# Mutating a minibinder against a Paenibacillus cyclophilin-like protein

The target is a cyclophilin-like domain-containing protein from Paenibacillus.

Target sequence: MDRTLLTLIIDATGKKTDIELPNTIPLHELLEPMLKGLNEGMALTFQASNYRYYLSSDGSEWNSMDLQQSLEDVKAMDGSYLRIEQVNSFSTI

Starting binder: GIRFELVSREEPSPRDPLIIRARAIAEDGTVLALVRQVLVRGEPIIIHDRKNDGPDNSPPNIELMRAAREWLAAQ

Structure prediction before any mutation:
Amino acid sequence: MDRTLLTLIIDATGKKTDIELPNTIPLHELLEPMLKGLNEGMALTFQASNYRYYLSSDGSEWNSMDLQQSLEDVKAMDGSYLRIEQVNSFSTI
Amino acid sequence: GIRFELVSREEPSPRDPLIIRARAIAEDGTVLALVRQVLVRGEPIIIHDRKNDGPDNSPPNIELMRAAREWLAAQ
Repeated sequence: MDRTLLTLIIDATGKKTDIELPNTIPLHELLEPMLKGLNEGMALTFQASNYRYYLSSDGSEWNSMDLQQSLEDVKAMDGSYLRIEQVNSFSTI
Repeated sequence: GIRFELVSREEPSPRDPLIIRARAIAEDGTVLALVRQVLVRGEPIIIHDRKNDGPDNSPPNIELMRAAREWLAAQ
């Protein structure tokens, strides 16, 4: 199967969302479209470089992701967790 | 089964990807989730915000996500 099912965790709010991503596309190409789809009402331009990304298979041990790799490259399994940590803010209002 | 109701379809532009929004509705009319599709290189990203965004650490609802993918592909 060329897709991966994840629990997405937005670190700033603790919000958890179920998400399905294509697993053959490098992560850096997915993140801004994903953030736009998630961000109802914060329609400012988001750059993937303003966030850090961590992957966990069990929700306990977190490993930083190489954004040039796809989920298939890092062997992310269905049920894995993706945590997004904001380094910089685009929205100030 | 679960049925889906289109909420909106935004046309793609150089600045914005195509976004399709829908409601997943149980047989009794309960809204189970808000579902969104965003395309990247023609491949869908599918996002399921449950109607009540709880702190639940449950794994993804695989049956709901499969049904949503099939419905969205037909849109």

All structures and outcomes described here are computed predictions, and none has been measured in an experiment.

## Step 1: R41K

R41K leaves the ranking about the same, so the starting design remains the incumbent, the best design so far. In a binder loop, R41 forms a salt bridge with target E29 and rests against target I25. Lysine keeps the bridge but loses I25, suggesting that either positive side chain will serve.

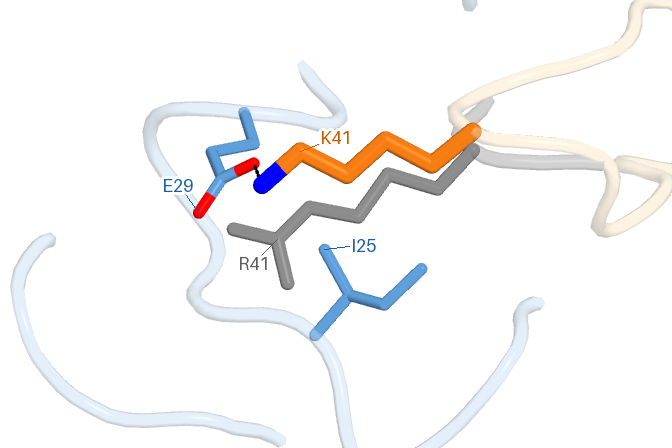
R41K beside target I25 and E29, with the old side chain gray, the new one orange and target residues blue. In every panel, a dashed line is a polar contact in that particular model; the description keeps to bonds found in a majority of the models.

## Step 2: D56A

D56A is predicted to boost binding and is carried forward. The binder's loop aspartate has no lasting contact with the target, whereas alanine settles against target L5 and L6. A methyl group probably suits these leucines better than a charge that prefers water. Next door, binder N57 gains a hydrogen bond to the backbone of target D78, although binder I62 leaves L5.

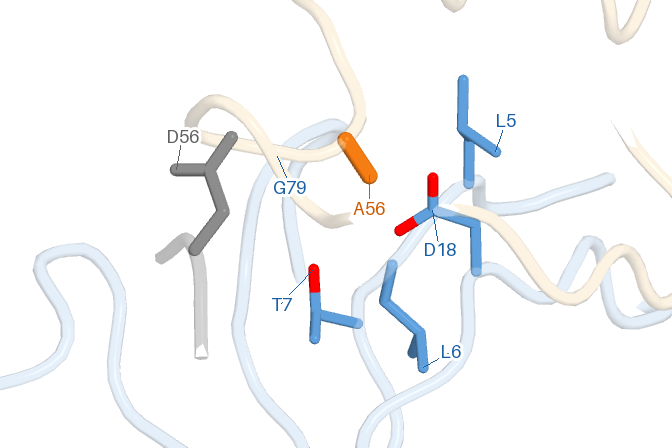
D56A with target L5, L6, T7, D18 and G79, the old binder laid onto the new pose.

## Step 3: R69Y

R69Y makes little difference in silico and is not kept. On the binder's helix, R69 has mixed surroundings: it pairs with target E20 but lies close to the like charge of target R3. Tyrosine leans against R3 and removes both attraction and repulsion, effects that may roughly cancel.

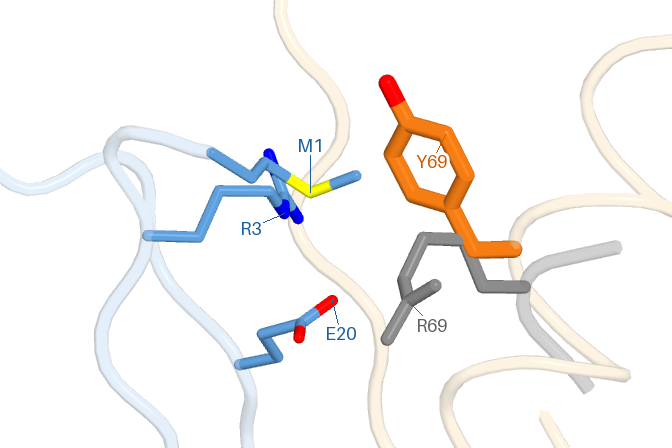
R69Y near target M1, R3 and E20.

## Step 4: R15Y, I45H and A56T

With R15Y, I45H and A56T, the design ranks far lower. In the binder's fourth strand, I45 touches target I19, L21 and P33; histidine meets L21, P22 and L30 instead, placing a polar ring on a greasy surface. Binder Y15 loses a backbone hydrogen bond to target K36, while T56 trades target L6 for hydrogen bonds to T7 and D18. Histidine is a plausible culprit, but the three effects cannot be separated.

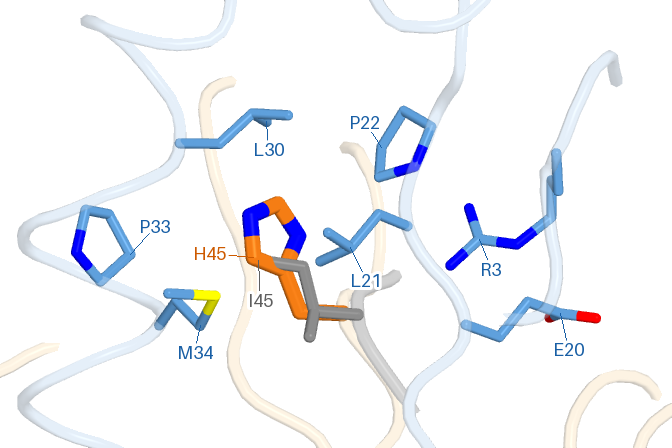
I45H among target R3, E20, L21, P22, L30, P33 and M34.

## Step 5: V38R and I46V

Together, V38R and I46V are computed to be strongly unfavorable. V38, in the binder's third strand, lies against target P33, and arginine reaches on to K36 and G37, perhaps bringing its charge too near that lysine. Binder V46 preserves the backbone hydrogen bond to target E20. The contacts alone do not explain so large a drop.

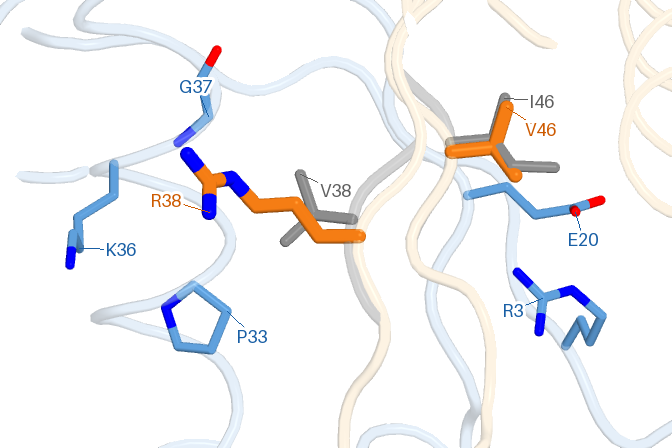
I46V and V38R with target R3, E20, P33, K36 and G37.

## Step 6: I45F and I47N

The variant carrying I45F and I47N is predicted to bind much more weakly. In the binder's fourth strand, I47 covers target I19, G37 and L38, but asparagine retains only I19. Phenylalanine at 45 loses target I19 and picks up P22 and L30. Lost hydrophobic coverage, an awkwardly bulky ring, or both could be responsible.

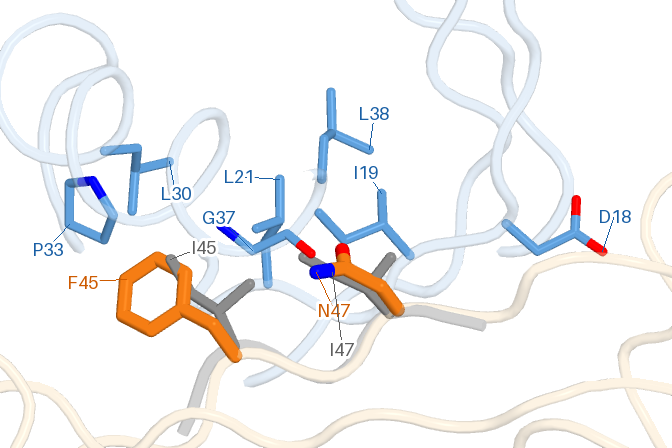
I45F and I47N with target D18, I19, L21, L30, P33, G37 and L38.

## Step 7: R15E

R15E ranks level with the incumbent, which stays. This binder loop residue hydrogen-bonds to target K36 through the backbone, and glutamate does the same. A bond that does not need the binder's side chain probably explains why even a charge reversal is tolerated.

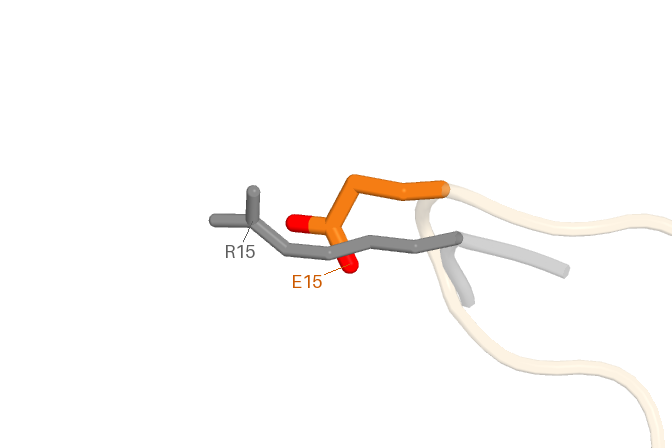
R15E, with no target residue close enough to be drawn.

## Step 8: I47M and R69A

Combining I47M with R69A outperforms the incumbent in silico, and both are carried forward. The flexible methionine keeps target I19, G37 and L38 and also reaches M34. Alanine at 69 gives up the salt bridge to target E20 but removes a positive charge beside target R3, which now pairs with binder E43. Both packing and charge relief could contribute.

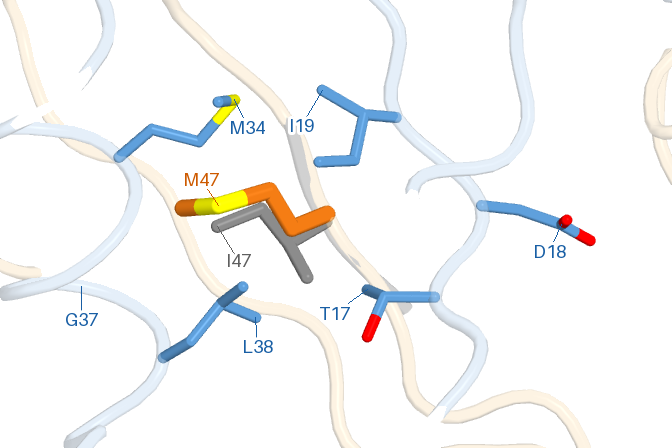
I47M with target T17, D18, I19, M34, G37 and L38.

## Step 9: R36F and A56G

R36F plus A56G is predicted to diminish binding sharply. In the binder's third strand, phenylalanine lies against target G37 and L38 but cannot supply arginine's hydrogen bond to the G37 backbone. Glycine at 56 loses target L5, L6 and D18, and binder N57 lets go of target D78 and G79. Removing the methyl group may loosen the whole loop, though R36F could share the blame.

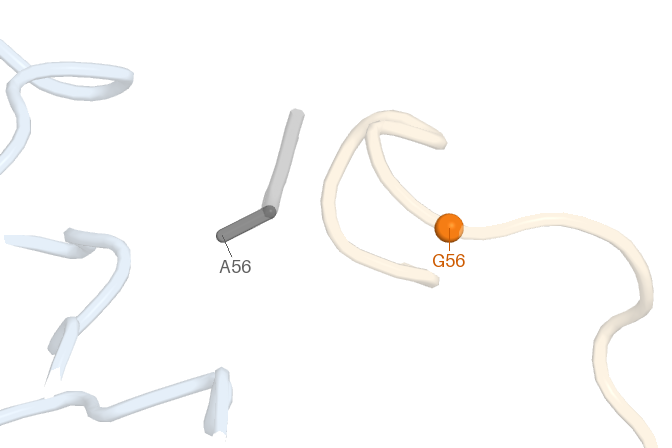
A56G, the old binder laid onto the new pose, with no target residue near enough to draw.

## Step 10: A69R

A69R ranks lower, so alanine stays. Arginine recovers its salt bridge with target E20, but binder E43 loses its own with target R3, and binder A56 slips off target L5 and L6. This reversal isolates half of step 8: with M47 present, alanine is the favored residue at 69. An added salt bridge need not be a net gain.

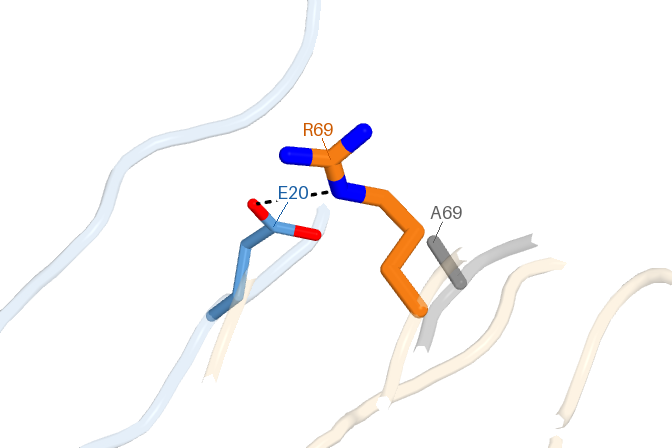
A69R beside target E20.

## Step 11: R21K, P55I and N61Y

The combination of R21K, P55I and N61Y underperforms badly in silico. Binder R21, in the second strand, only grazes target G37, and loop residue P55 just brushes target G79 and Y81; neither replacement holds a contact. On the helix, tyrosine at 61 rests on target L5 and D18 but loses asparagine's hydrogen bond to D18. These modest changes do not single out a cause.

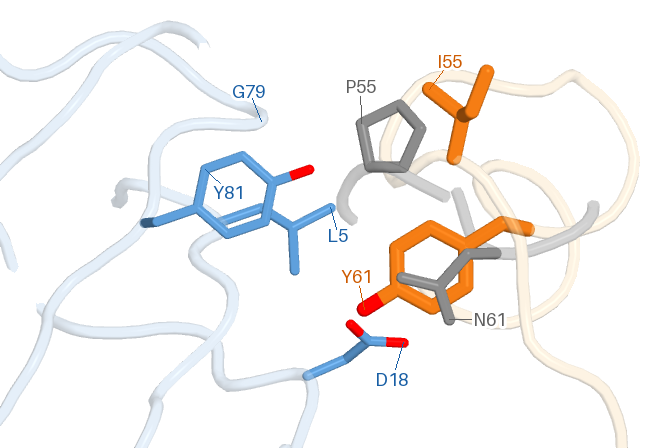
N61Y and P55I with target L5, D18, G79 and Y81.

## Step 12: R36E, N57D and A74R

R36E, N57D and A74R together rank far below the incumbent. Binder E36 loses the hydrogen bond to target G37, D57 detaches from target D78 and G79, and neighboring A56 leaves target L5 and L6. Helix position 74 has no stable contact before or after. Repulsion between binder D57 and target D78 is conceivable, but this step does not test it alone.

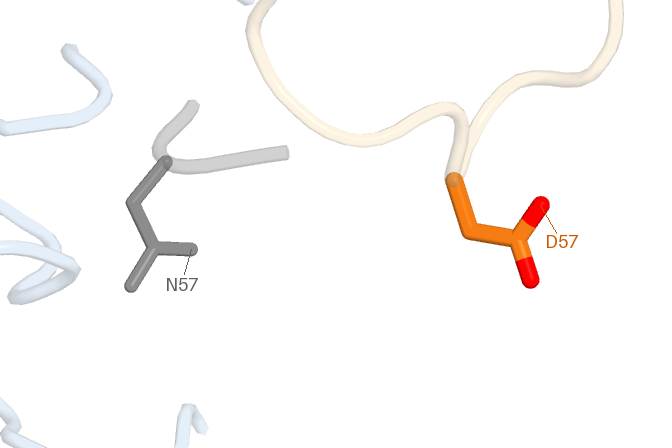
N57D, the old binder laid onto the new pose, with no target residue within drawing range.

## Step 13: R36A and N61I

R36A with N61I is computed to be favorable, giving a new incumbent. Alanine gives up the hydrogen bond to target G37, but binder R21 now bonds to the backbones of target K36 and G37, perhaps using the vacated space. Isoleucine at 61 still touches target D18, without a hydrogen bond. The gain comes even though binder M47 loses target I19 and M34, and neither mutation can claim it alone.

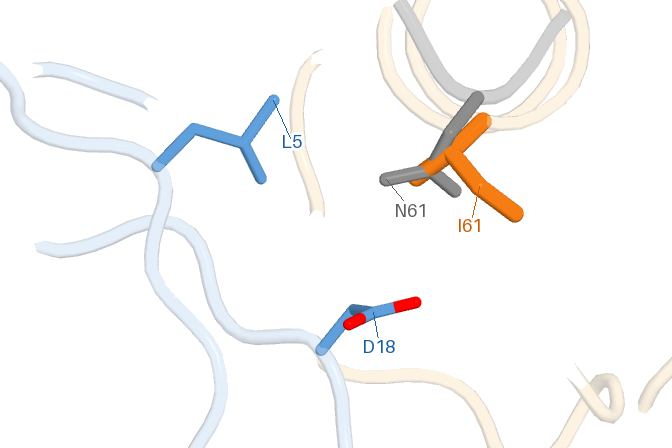
N61I beside target L5 and D18.

## Step 14: M47I and A69R

M47I and A69R leave predicted binding essentially unchanged and are not kept. Isoleucine adds target I19 to its contacts with G37 and L38, while arginine again sits between the attraction of target E20 and the repulsion of R3. Since A69R alone is unfavorable in step 10, better packing at 47 may be offsetting it.

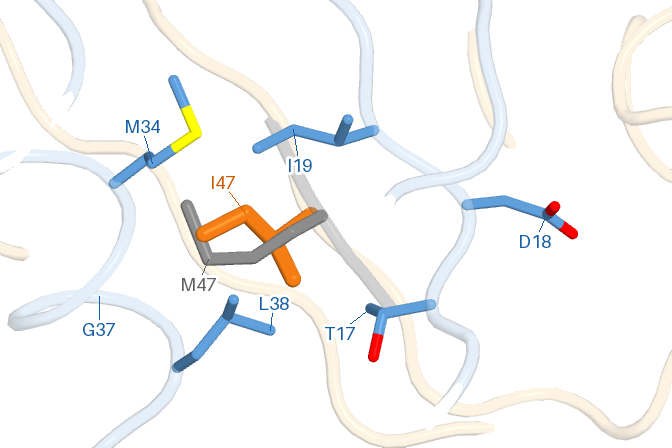
M47I with target T17, D18, I19, M34, G37 and L38.

## Step 15: R41K and M47Y

With R41K and M47Y, the design is predicted to bind more weakly. Tyrosine adds target I19 and M34, with a hydrogen bond to the M34 backbone. However, binder I45 loses target L30, binder H48 and N52 lose contacts with target D18, and K41, unlike in step 1, makes no salt bridge to target E29. The large ring may gain its contacts at its neighbors' expense.

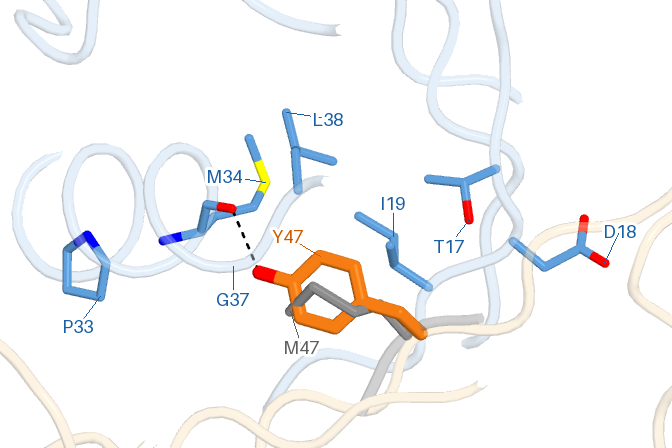
M47Y with target T17, D18, I19, P33, M34, G37 and L38.

## Step 16: M47I and N57D

Pairing M47I with N57D is computed to be about neutral, and the incumbent stands. Isoleucine again picks up target I19. Aspartate loses the hydrogen bond to the backbone of target D78 but stays against D78 and G79. An acid at 57 is therefore tolerable in this setting, a reason not to pin step 12 on N57D alone.

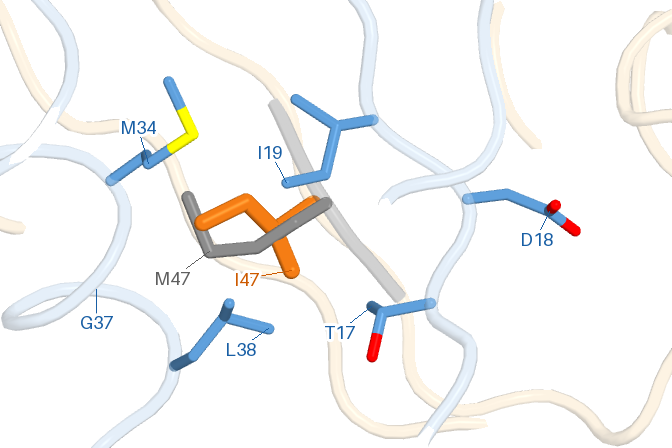
M47I near target T17, D18, I19, M34, G37 and L38.

## Step 17: Q37I, M47I and I61N

The design with Q37I, M47I and I61N is predicted to bind more tightly and becomes the incumbent. Binder I47 spans target I19 and M34 as well as G37 and L38. N61 stays against target D18, although binder H48 loses its hydrogen bonds to that residue. Binder position 37, in the third strand, has no lasting target contact either way. Isoleucine favors strands and might steady the fold there, but its contribution is not isolated.

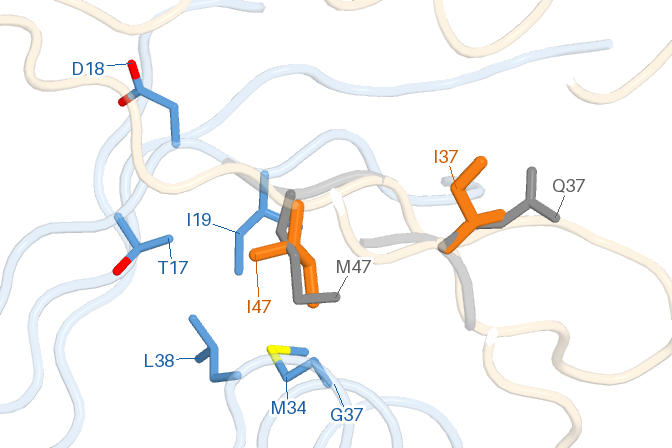
M47I and Q37I with target T17, D18, I19, M34, G37 and L38.

## Step 18: I45M and A56L

I45M and A56L are predicted to diminish binding greatly, and neither is kept. Methionine adds target I19 and P33 to L21, L30 and M34, yet adjacent binder P44 loses its backbone hydrogen bond to target R3. Leucine at 56 keeps target L5 and D18 but loses L6. Either longer side chain may disturb a close fit.

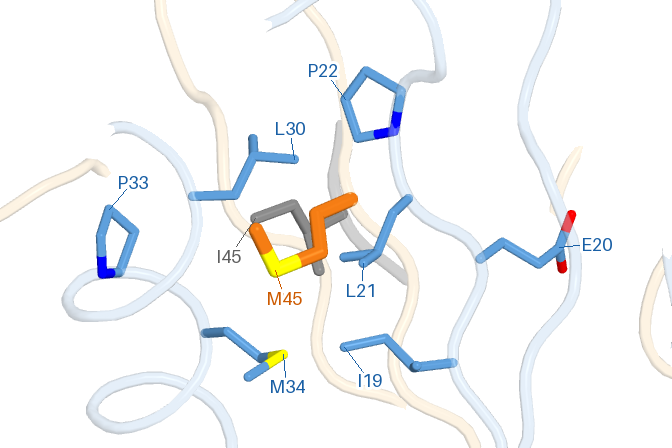
I45M among target I19, E20, L21, P22, L30, P33 and M34.

## The resulting design: R36A, Q37I, D56A and R69A

The best design overall comes from step 17. It ranks far higher than the start, and its interface is predicted with confidence. It carries R36A, Q37I, D56A and R69A, with positions 47 and 61 back at their starting residues.

Final binder: GIRFELVSREEPSPRDPLIIRARAIAEDGTVLALVAIVLVRGEPIIIHDRKNDGPANSPPNIELMRAAAEWLAAQ

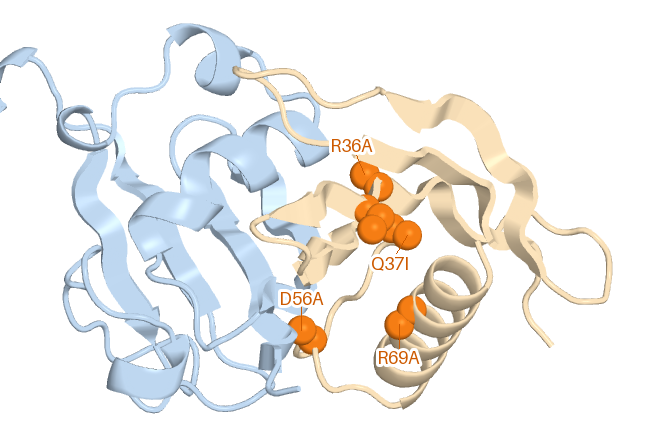
The whole final complex, with the target pale blue, the binder pale orange and side chains that differ from the start as orange spheres.

## What this target wants from a binder

The predictions favor a hydrophobic strand at the center of the interface. Binder I45 covers target L21, L30 and M34, and I47 covers target I19, M34, G37 and L38, while backbone hydrogen bonds join binder P44 and I46 to target R3 and E20. Isoleucine is the best-supported choice at 45, and isoleucine or methionine suits 47. Designs with histidine, phenylalanine or methionine at 45, or asparagine or tyrosine at 47, all rank lower, though each carries other mutations.

The clearest single preferences are for alanine: over aspartate at binder position 56, against target L5 and L6, and over arginine at 69, near target R3. Glycine, threonine and leucine at 56 appear only in combinations that rank far lower and are best avoided. At binder position 36, alanine is compatible with R21 bonding to the target backbone, whereas phenylalanine and glutamate occur only in strongly unfavorable combinations.

Around the edge, the favored design keeps positive R41 against target E29, negative D16 against target K36, polar N57 at the backbone of target D78, and nonpolar V40 and M65 on target P33 and L5, respectively. Overall, the predictions favor compact side chains that fit the hydrophobic patches over bulkier ones that add contacts while their neighbors lose them.